Reading a nanobody interface with a phosphopantetheine-binding protein

The target is a phosphopantetheine-binding protein from Terasakiella pusilla, or possibly one domain of it. The site is a largely helical stretch and its neighbouring loops, where acidic side chains surround exposed hydrophobic ones. The binder is a nanobody, numbered sequentially along its chain rather than by an antibody convention. All structures and binding effects here are predicted from modelled interfaces, and none is measured.

Target sequence: MTKQMTREEVTEFLFSKEWVPGVTLDESSLDKTFSEVGLDSLDLLNVIVEFEDELEIDIDINGEENISTLNNVIDLILRIQADPKIQQVG

Starting nanobody: QVQLQESGGGLVQAGGSLRLSCAASGNLSRIPVVGWYRQAPGKEREFVAAIDRRGRTFYADSVKGRFTISRDNAKNTVYLQMNSLKPEDTAVYYCASDYRKYWGQGTQVTVSS

Folding the sequences together gives this model.
């Protein structure tokens, strides 16, 4: 049984965590690049891992060349969550 | 609280190799992502590589194909194998965990031409 989040819940999850000390995310952050908001590749990986834990799914980011903003991450999470081919591990 | 300690730095000739270690004082298996950063004199600290608890890896473009990050939960240690070193790799190397909240003290890598 998979846990699912709405776009609003995914967005609120992103805003609720301090991904980097001193960086605050809000609606104005969603269409900025990771660099513009102060996030790097390790921060993206932290975001992905936390959503995998929360949703109990695997999020394969290999080959995702259009992941440059928080909105892109949200879209990815919603897409993977909706794809019935995505299997829970464990 | 996780405490991190880097080791394995040193002086090496261009083309050489070094392996850095990041020993964690806490339970490494509870840390979802560990990363390596480096800072050259007069420059901003920059991302080098990261590994998650499932073994997935990310690399900066400048080190892809030359550096390999790995993780040994039994030894509470993350490794950075650095091959084909260049003078441009000269920096203090740091490991970081917990959303870049905790950093080690750093280990100096110097690559001579």
């Amino acid at each position: 049984m998979t846990k699912q989040m709405t776009r609003e819940e995914v967005t609120e999850f992103l805003f609720s965590k301090e991904w980097v000390p001193g960086v605050t995310l809000d609606e104005s952050s969603l269409d900025k690049t990771f660099s513009e908001v102060g996030l790097d590749s390790l921060d993206l990986l932290n975001v992905i891992v936390e959503f995998e834990d929360e949703l109990e799914i695997d999020i394969d980011i290999n080959g995702e060349e259009n992941i440059s903003t928080l909105n892109n991450v949200i879209d990815l999470i919603l897409r993977i969550q909706a794809d019935p081919k995505i299997q829970q591990v464990g | 609280q996780v405490q991190l300690q880097e080791s394995g730095g040193g002086l090496v000739q261009a083309g050489g190799s070094l392996r850095l270690s990041c020993a964690a004082s806490g339970n490494l298996s509870r840390i979802p992502v560990v990363g390596w950063y480096r800072q050259a004199p007069g420059k901003e600290r920059e991302f080098v590589a990261a590994i998650d608890r499932r073994g997935r890896t990310f690399y900066a473009d400048s080190v892809k194909g030359r550096f390999t990050i790995s993780r040994d939960n039994a030894k509470n240690t993350v490794y950075l194998q650095m091959n084909s070193l260049k003078p441009e790799d000269t920096a203090v190397y740091y490991c970081a965990s917990d959303y870049r909240k905790y950093w080690g003290q750093g280990t100096q890598v110097t690559v001579s031409s």

At the start, the binder's Val33, Phe47, Ala50 and Phe58 lie against the target surface around Leu42 and Leu45, and its Tyr37 hydrogen-bonds to target Asp40. Arginines in the CDR2 and CDR3 loops pair with target carboxylates. Each variant is built on the best design so far, the incumbent. Changed residues always belong to the binder, and their contacts to the target.

Y99F removes the hydroxyl from a CDR3 tyrosine that packs against Trp19, Asn46 and Glu50 and hydrogen-bonds to Glu50. With Y99F, predicted binding comes out weaker than for the incumbent. The ring keeps its neighbours and adds Asp43 and Val47, but the extra packing apparently cannot pay for the lost hydrogen bond.

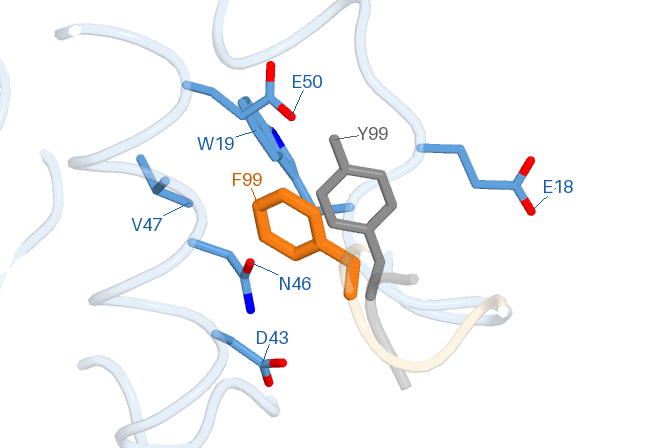
Y99F near target Trp19, Asn46 and Glu50, with the old side chain gray, the new one orange and target residues blue. Only one of the repeated predictions is pictured each time, with dashes for its possible hydrogen bonds; the discussion ignores those that don't recur across predictions.

V33F+V34S+R54K+R56E alters two CDR1 valines, of which Val33 lies on Leu42, Leu45, Asn46 and Val49 while Val34 only grazes Leu42. It also replaces two CDR2 arginines that pair with Glu52. All told, this variant is predicted to bind far more weakly. No reliable pose emerges. Crowding at 33 and charge reversal at 56 are plausible causes, but neither is isolated.

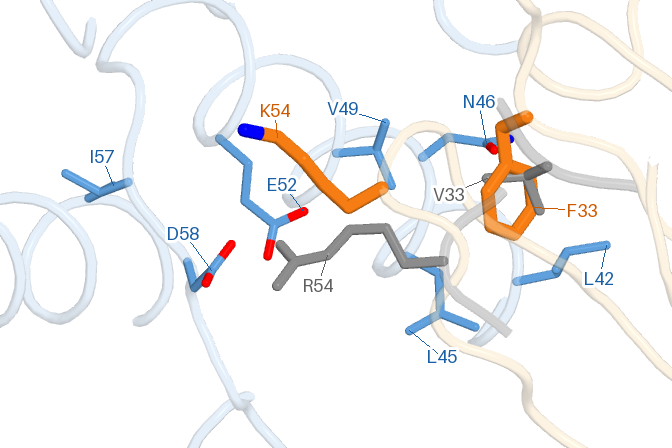
V33F and R54K with target Leu42, Leu45, Val49, Glu52 and Asp58.

P32D replaces a CDR1 proline that just brushes Asn46 and Val49. The change is likely an improvement, and it joins the incumbent. Asp32 packs against Val49 but sits near the like charges of Glu50 and Asp53, so its contacts hardly explain the gain. The loop may settle differently without proline, since an unfavourable approach of binder Asp52 to target Glu52 disappears.

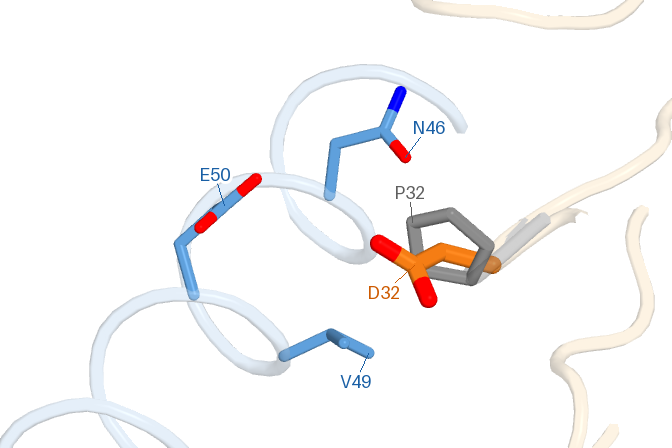
P32D beside target Asn46, Val49 and Glu50.

R100H changes a CDR3 arginine that forms salt bridges with Asp40 and Asp43, packs on Val20 and hydrogen-bonds to the Gly38 backbone. Adding R100H should make binding weaker. Histidine touches Leu42 and hydrogen-bonds to Asp43, but both salt bridges go. A short, mostly neutral side chain probably serves this acidic pair poorly.

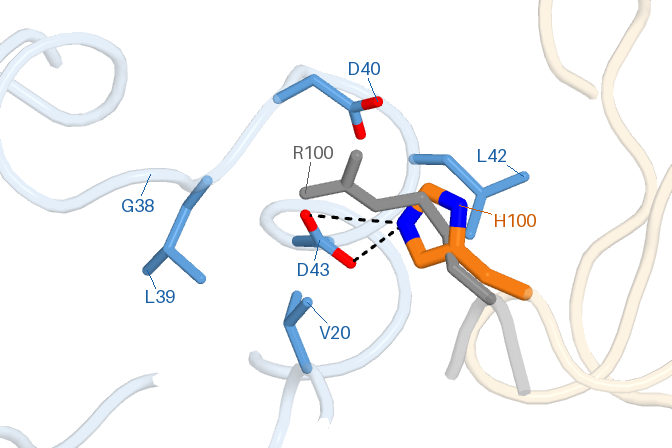
R100H among target Val20, Gly38, Asp40 and Asp43.

G35V+D52S+R54T+Y99L changes a glycine at the edge of Leu42, an aspartate against Leu45, the arginine bridging Glu52 and Asp58, and the tyrosine bonded to Glu50. When this set is modelled, the complex is greatly destabilized. Its pose is too uncertain to read. Threonine and leucine cannot reproduce the old charged and polar interactions, though any of the four changes could contribute.

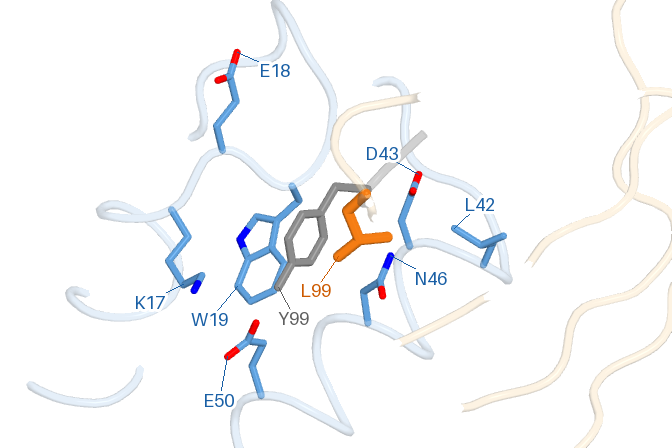
Y99L, laid onto the earlier design's pose, near target Trp19, Asn46 and Glu50.

A50T enlarges a CDR2 alanine that touches only Leu42. The binder bearing A50T is predicted to outperform the incumbent and takes its place. Threonine reaches Ser41 and Leu45 as well, suggesting that its small branched side chain fills spare room on the helix.

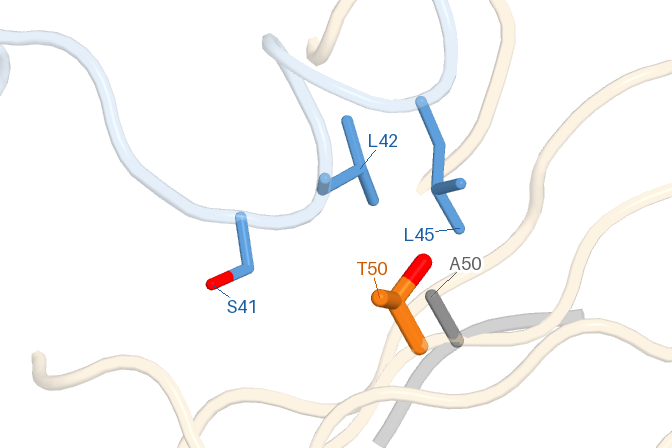
A50T against target Ser41, Leu42 and Leu45.

T50P+R56W+F58L+Y99K replaces that threonine and Tyr99, along with Arg56, which binds Glu52 and the Ile59 backbone, and Phe58, which covers Ser41, Leu45 and Ile61. With these changes, computed binding comes out far weaker than for the incumbent. Lys99 gains a salt bridge to Glu50, while Trp56 loses the arginine's polar contacts and Leu58 shifts from Leu45 to Leu44. Pro50 keeps its contacts but may strain the backbone. The blame cannot be divided.

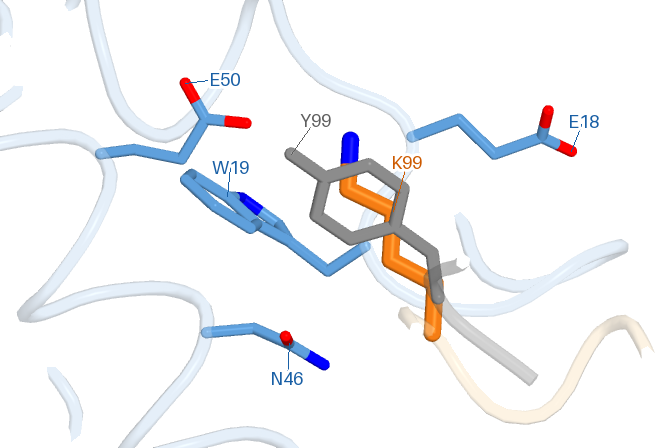
Y99K beside target Trp19, Asn46 and Glu50.

V34N+D52N+Y99K+K101R changes Tyr99 again, together with Asp52 on Leu45 and two residues in marginal contact, Val34 with Leu42 and Lys101 with Pro21. All told, the variant is expected to bind much more weakly. The model finds no dependable placement. Losing the tyrosine may matter, as may a polar residue at 34, a position that usually faces the nanobody's core.

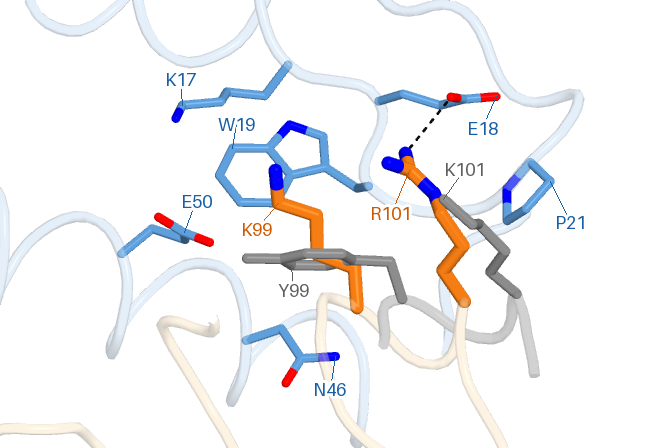
Y99K and K101R near target Trp19, Pro21, Asn46 and Glu50.

Y99F returns, now alongside Asp32 and Thr50, with the tyrosine still bonded to Glu50. It is likely a setback. Phenylalanine spreads onto Val20, Asp43 and Val47, yet again offers Glu50 no hydrogen bond. The same result in two backgrounds strengthens the case for the hydroxyl.

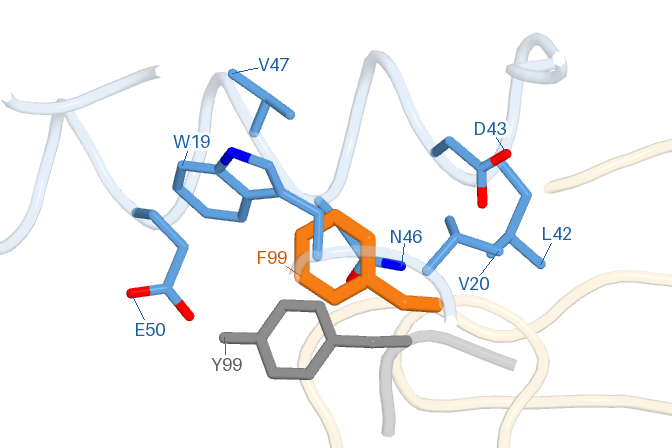
Y99F among target Trp19, Val20, Asp43, Val47 and Glu50.

D32P+T50A+R54K+F58L reverts Asp32, now without a steady contact, and Thr50, which spans Ser41, Leu42 and Leu45. It also changes Arg54 at Glu52 and Asp58, and Phe58 over Ser41, Leu45 and Ile61. Adding this set should make binding weaker. Lys54 forms salt bridges with both acids, but neither Ala50 nor Leu58 reaches Leu45. Undoing two earlier gains is a plausible explanation.

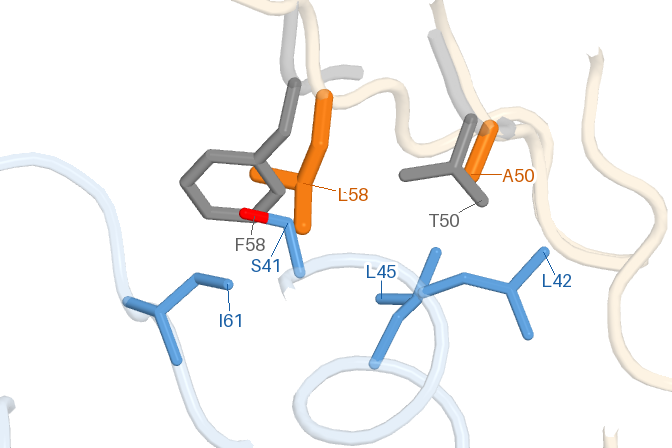
F58L and T50A with target Ser41, Leu42, Leu45 and Ile61.

R100K swaps one cation for another at the position that binds Asp40, Asp43 and the Gly38 backbone. When R100K is modelled, the complex is essentially unaffected, and the incumbent stays. Lysine keeps both salt bridges and loses the backbone bond. Set beside histidine, this suggests that charge and reach matter most.

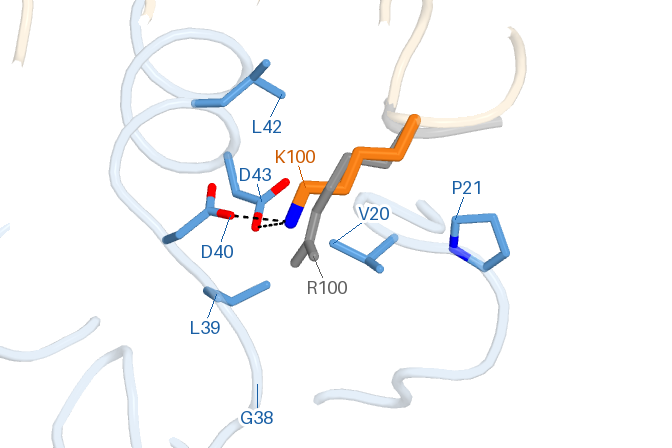
R100K near target Gly38, Asp40, Leu42 and Asp43.

D32Y+V34L+T50N+I51L changes Thr50 on the helix, the unengaged Asp32, and Val34 and Ile51, which lightly touch Leu42 and Leu45 respectively. The binder bearing this set is predicted to underperform the incumbent by a wide margin. No trustworthy pose is available to explain why, although a polar amide at 50 could suit the two leucines poorly.

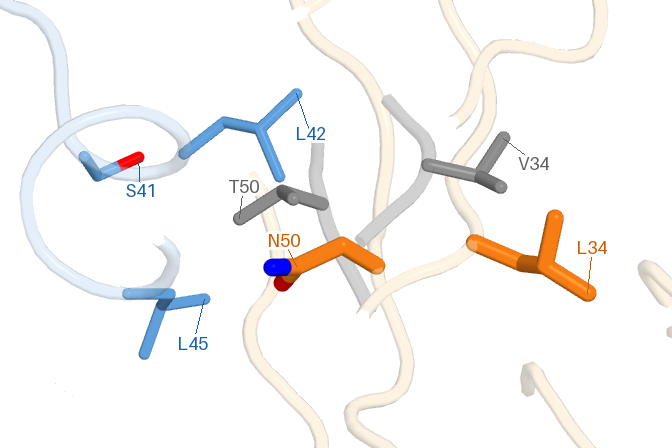
T50N and V34L by target Ser41, Leu42 and Leu45.

L28I+I31L+R56M+F58L alters two CDR1 residues with no lasting contact, plus Arg56 at Glu52, Ile59 and Ile61, and Phe58 at Ser41, Leu45 and Ile61. With this set, predicted binding comes out stronger, and all four changes carry forward. Met56 trades the polar bonds for packing on Leu45, Asp60 and Ile61, Leu58 keeps the ring's partners, and binder Arg53 picks up Glu52. Hydrophobic coverage may be the benefit, but no change is isolated, and F58L has also appeared in weaker variants.

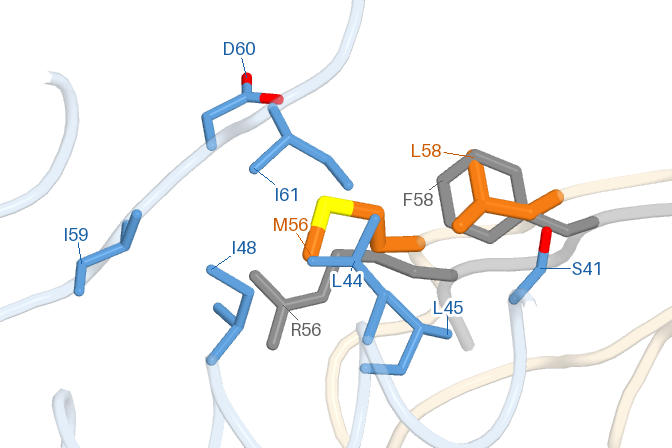
R56M and F58L against target Ser41, Leu45, Asp60 and Ile61.

K101E reverses the charge of a CDR3 residue that has no persistent contact. All told, the variant is predicted to bind more weakly. Glu101 makes no steady contact either, while Val33 slips off Val49 and Met56 off Leu45. The effect looks indirect, and local contacts do not explain it.

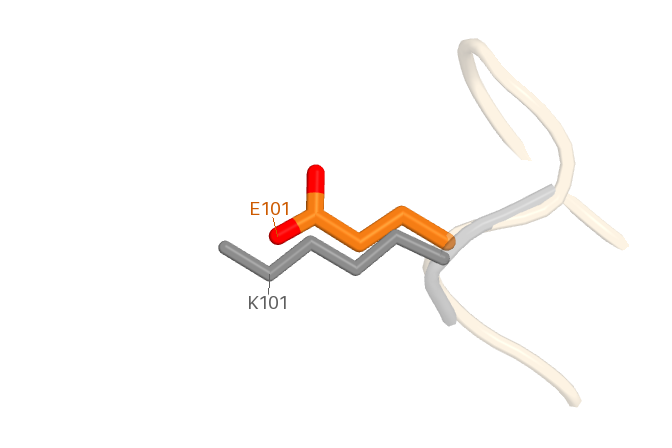
K101E, with no target residue close enough to be drawn.

R100K is tried on the current incumbent, whose arginine still holds Asp40, Asp43, Gly38 and Val20. It is likely a wash, so arginine remains. Lysine lets go of Gly38 and Val20 but preserves both salt bridges, again pointing to those as the main contribution.

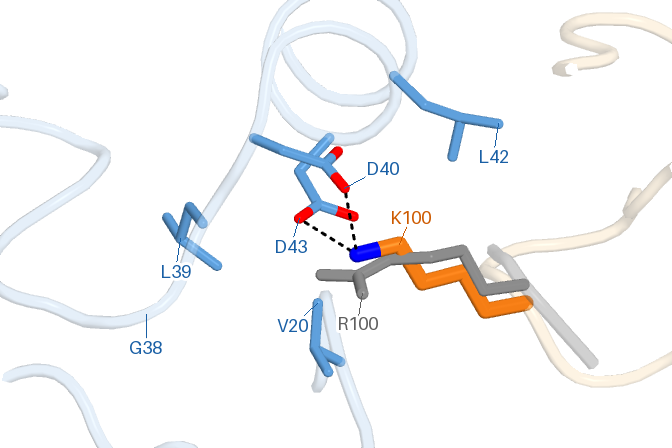
R100K with target Val20, Gly38, Asp40 and Asp43.

R30E+S97T+D98E+K101E changes one CDR1 and three CDR3 residues, none in steady contact with the target. Adding this set should make binding tighter, and it becomes the incumbent. Glu98 now packs on Asn46 and Thr97 grazes Leu42, while Glu30 and Glu101 stay clear. Since K101E alone was unfavourable, its companions probably outweigh it or alter its effect.

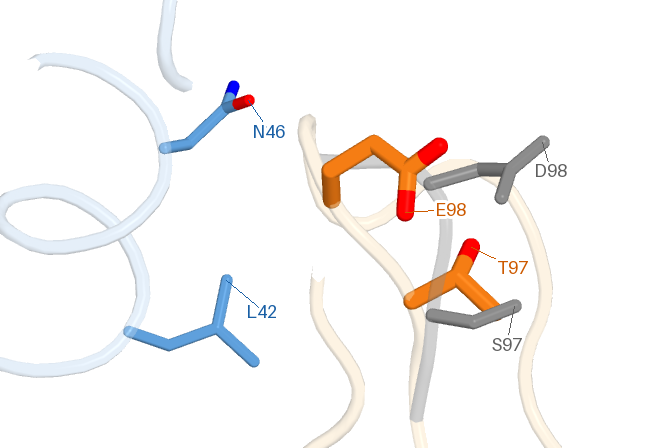
D98E and S97T near target Leu42 and Asn46.

L58I moves the branch point of a leucine that now touches Ser41, Leu44, Leu45 and Ile61. When L58I is modelled, the complex is about as stable as before, and leucine is retained. Isoleucine keeps only Ser41 and Leu45, suggesting some tolerance in how this patch is covered.

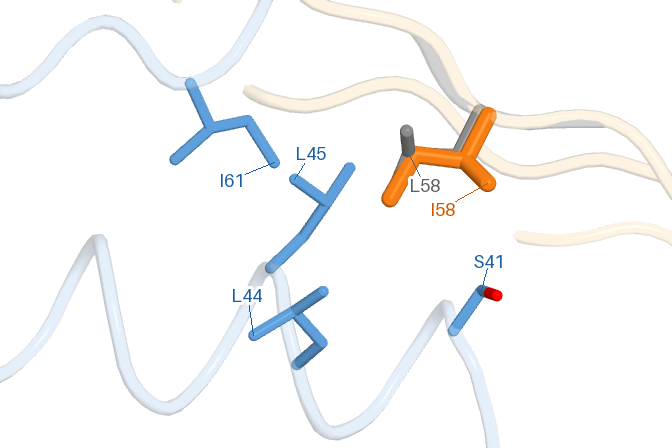
L58I beside target Ser41, Leu44, Leu45 and Ile61.

E98D shortens the glutamate resting on Asn46 by one methylene. The binder bearing E98D is predicted to fall far below the incumbent. Aspartate loses its steady contact, and Met56 leaves Leu45. The charge is unchanged, so reach or an effect on loop shape probably matters. This reversion supports a real role for D98E in the earlier gain.

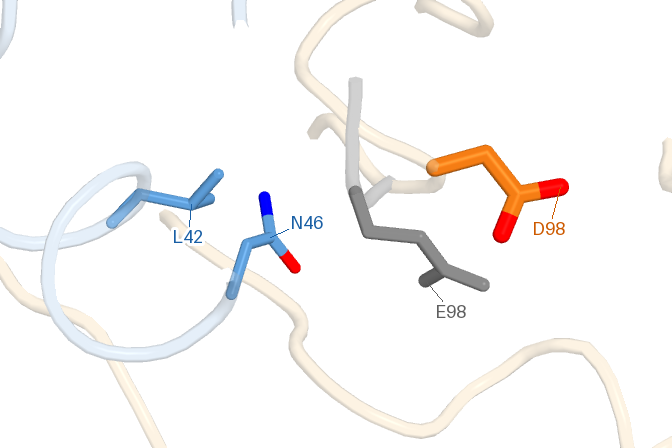
E98D near target Leu42 and Asn46.

The best design overall carries L28I+R30E+I31L+P32D+A50T+R56M+F58L+S97T+D98E+K101E. It is predicted to bind far better than the starting nanobody, with a confidently modelled interface.

Final nanobody: QVQLQESGGGLVQAGGSLRLSCAASGNISELDVVGWYRQAPGKEREFVATIDRRGMTLYADSVKGRFTISRDNAKNTVYLQMNSLKPEDTAVYYCATEYREYWGQGTQVTVSS

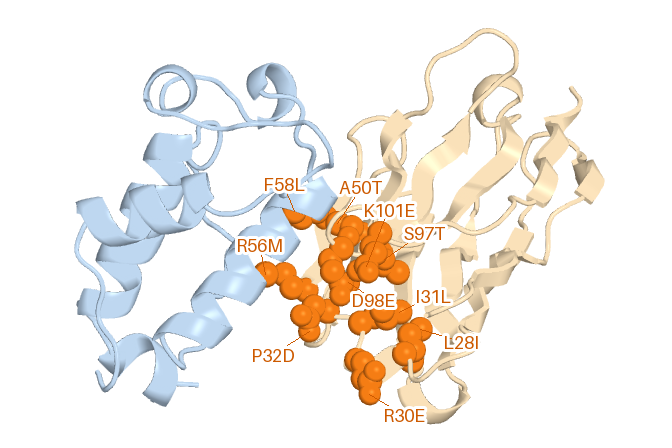
The whole final complex, with the target pale blue, the binder pale orange and side chains that differ from the start as orange spheres.

The predictions favor a binder that covers the target's Leu42, Leu45 and Ile61 and meets the surrounding acids with suitable partners. For that cover, they favor threonine over alanine at binder position 50 and accept leucine or isoleucine at 58. Met56 fits there too, although it was never tested alone. Binder Val33, Tyr37 and Phe47 complete this surface, and Arg53 and Arg54 face target Glu52, Asp53 and Asp58, roles read mainly from contacts. Aspartate is preferred to proline at 32, for unclear reasons.

In CDR3, the predictions favor glutamate at 98 to reach target Asn46, tyrosine at 99 to pack on Trp19 and bond to Glu50, and arginine or lysine at 100 for Asp40 and Asp43. They argue against shortening 98, removing the hydroxyl at 99, putting histidine at 100 or making 101 acidic on its own. Combinations that replaced Val34 or Tyr99 all fared very poorly, so these call for caution even though the individual causes remain unresolved.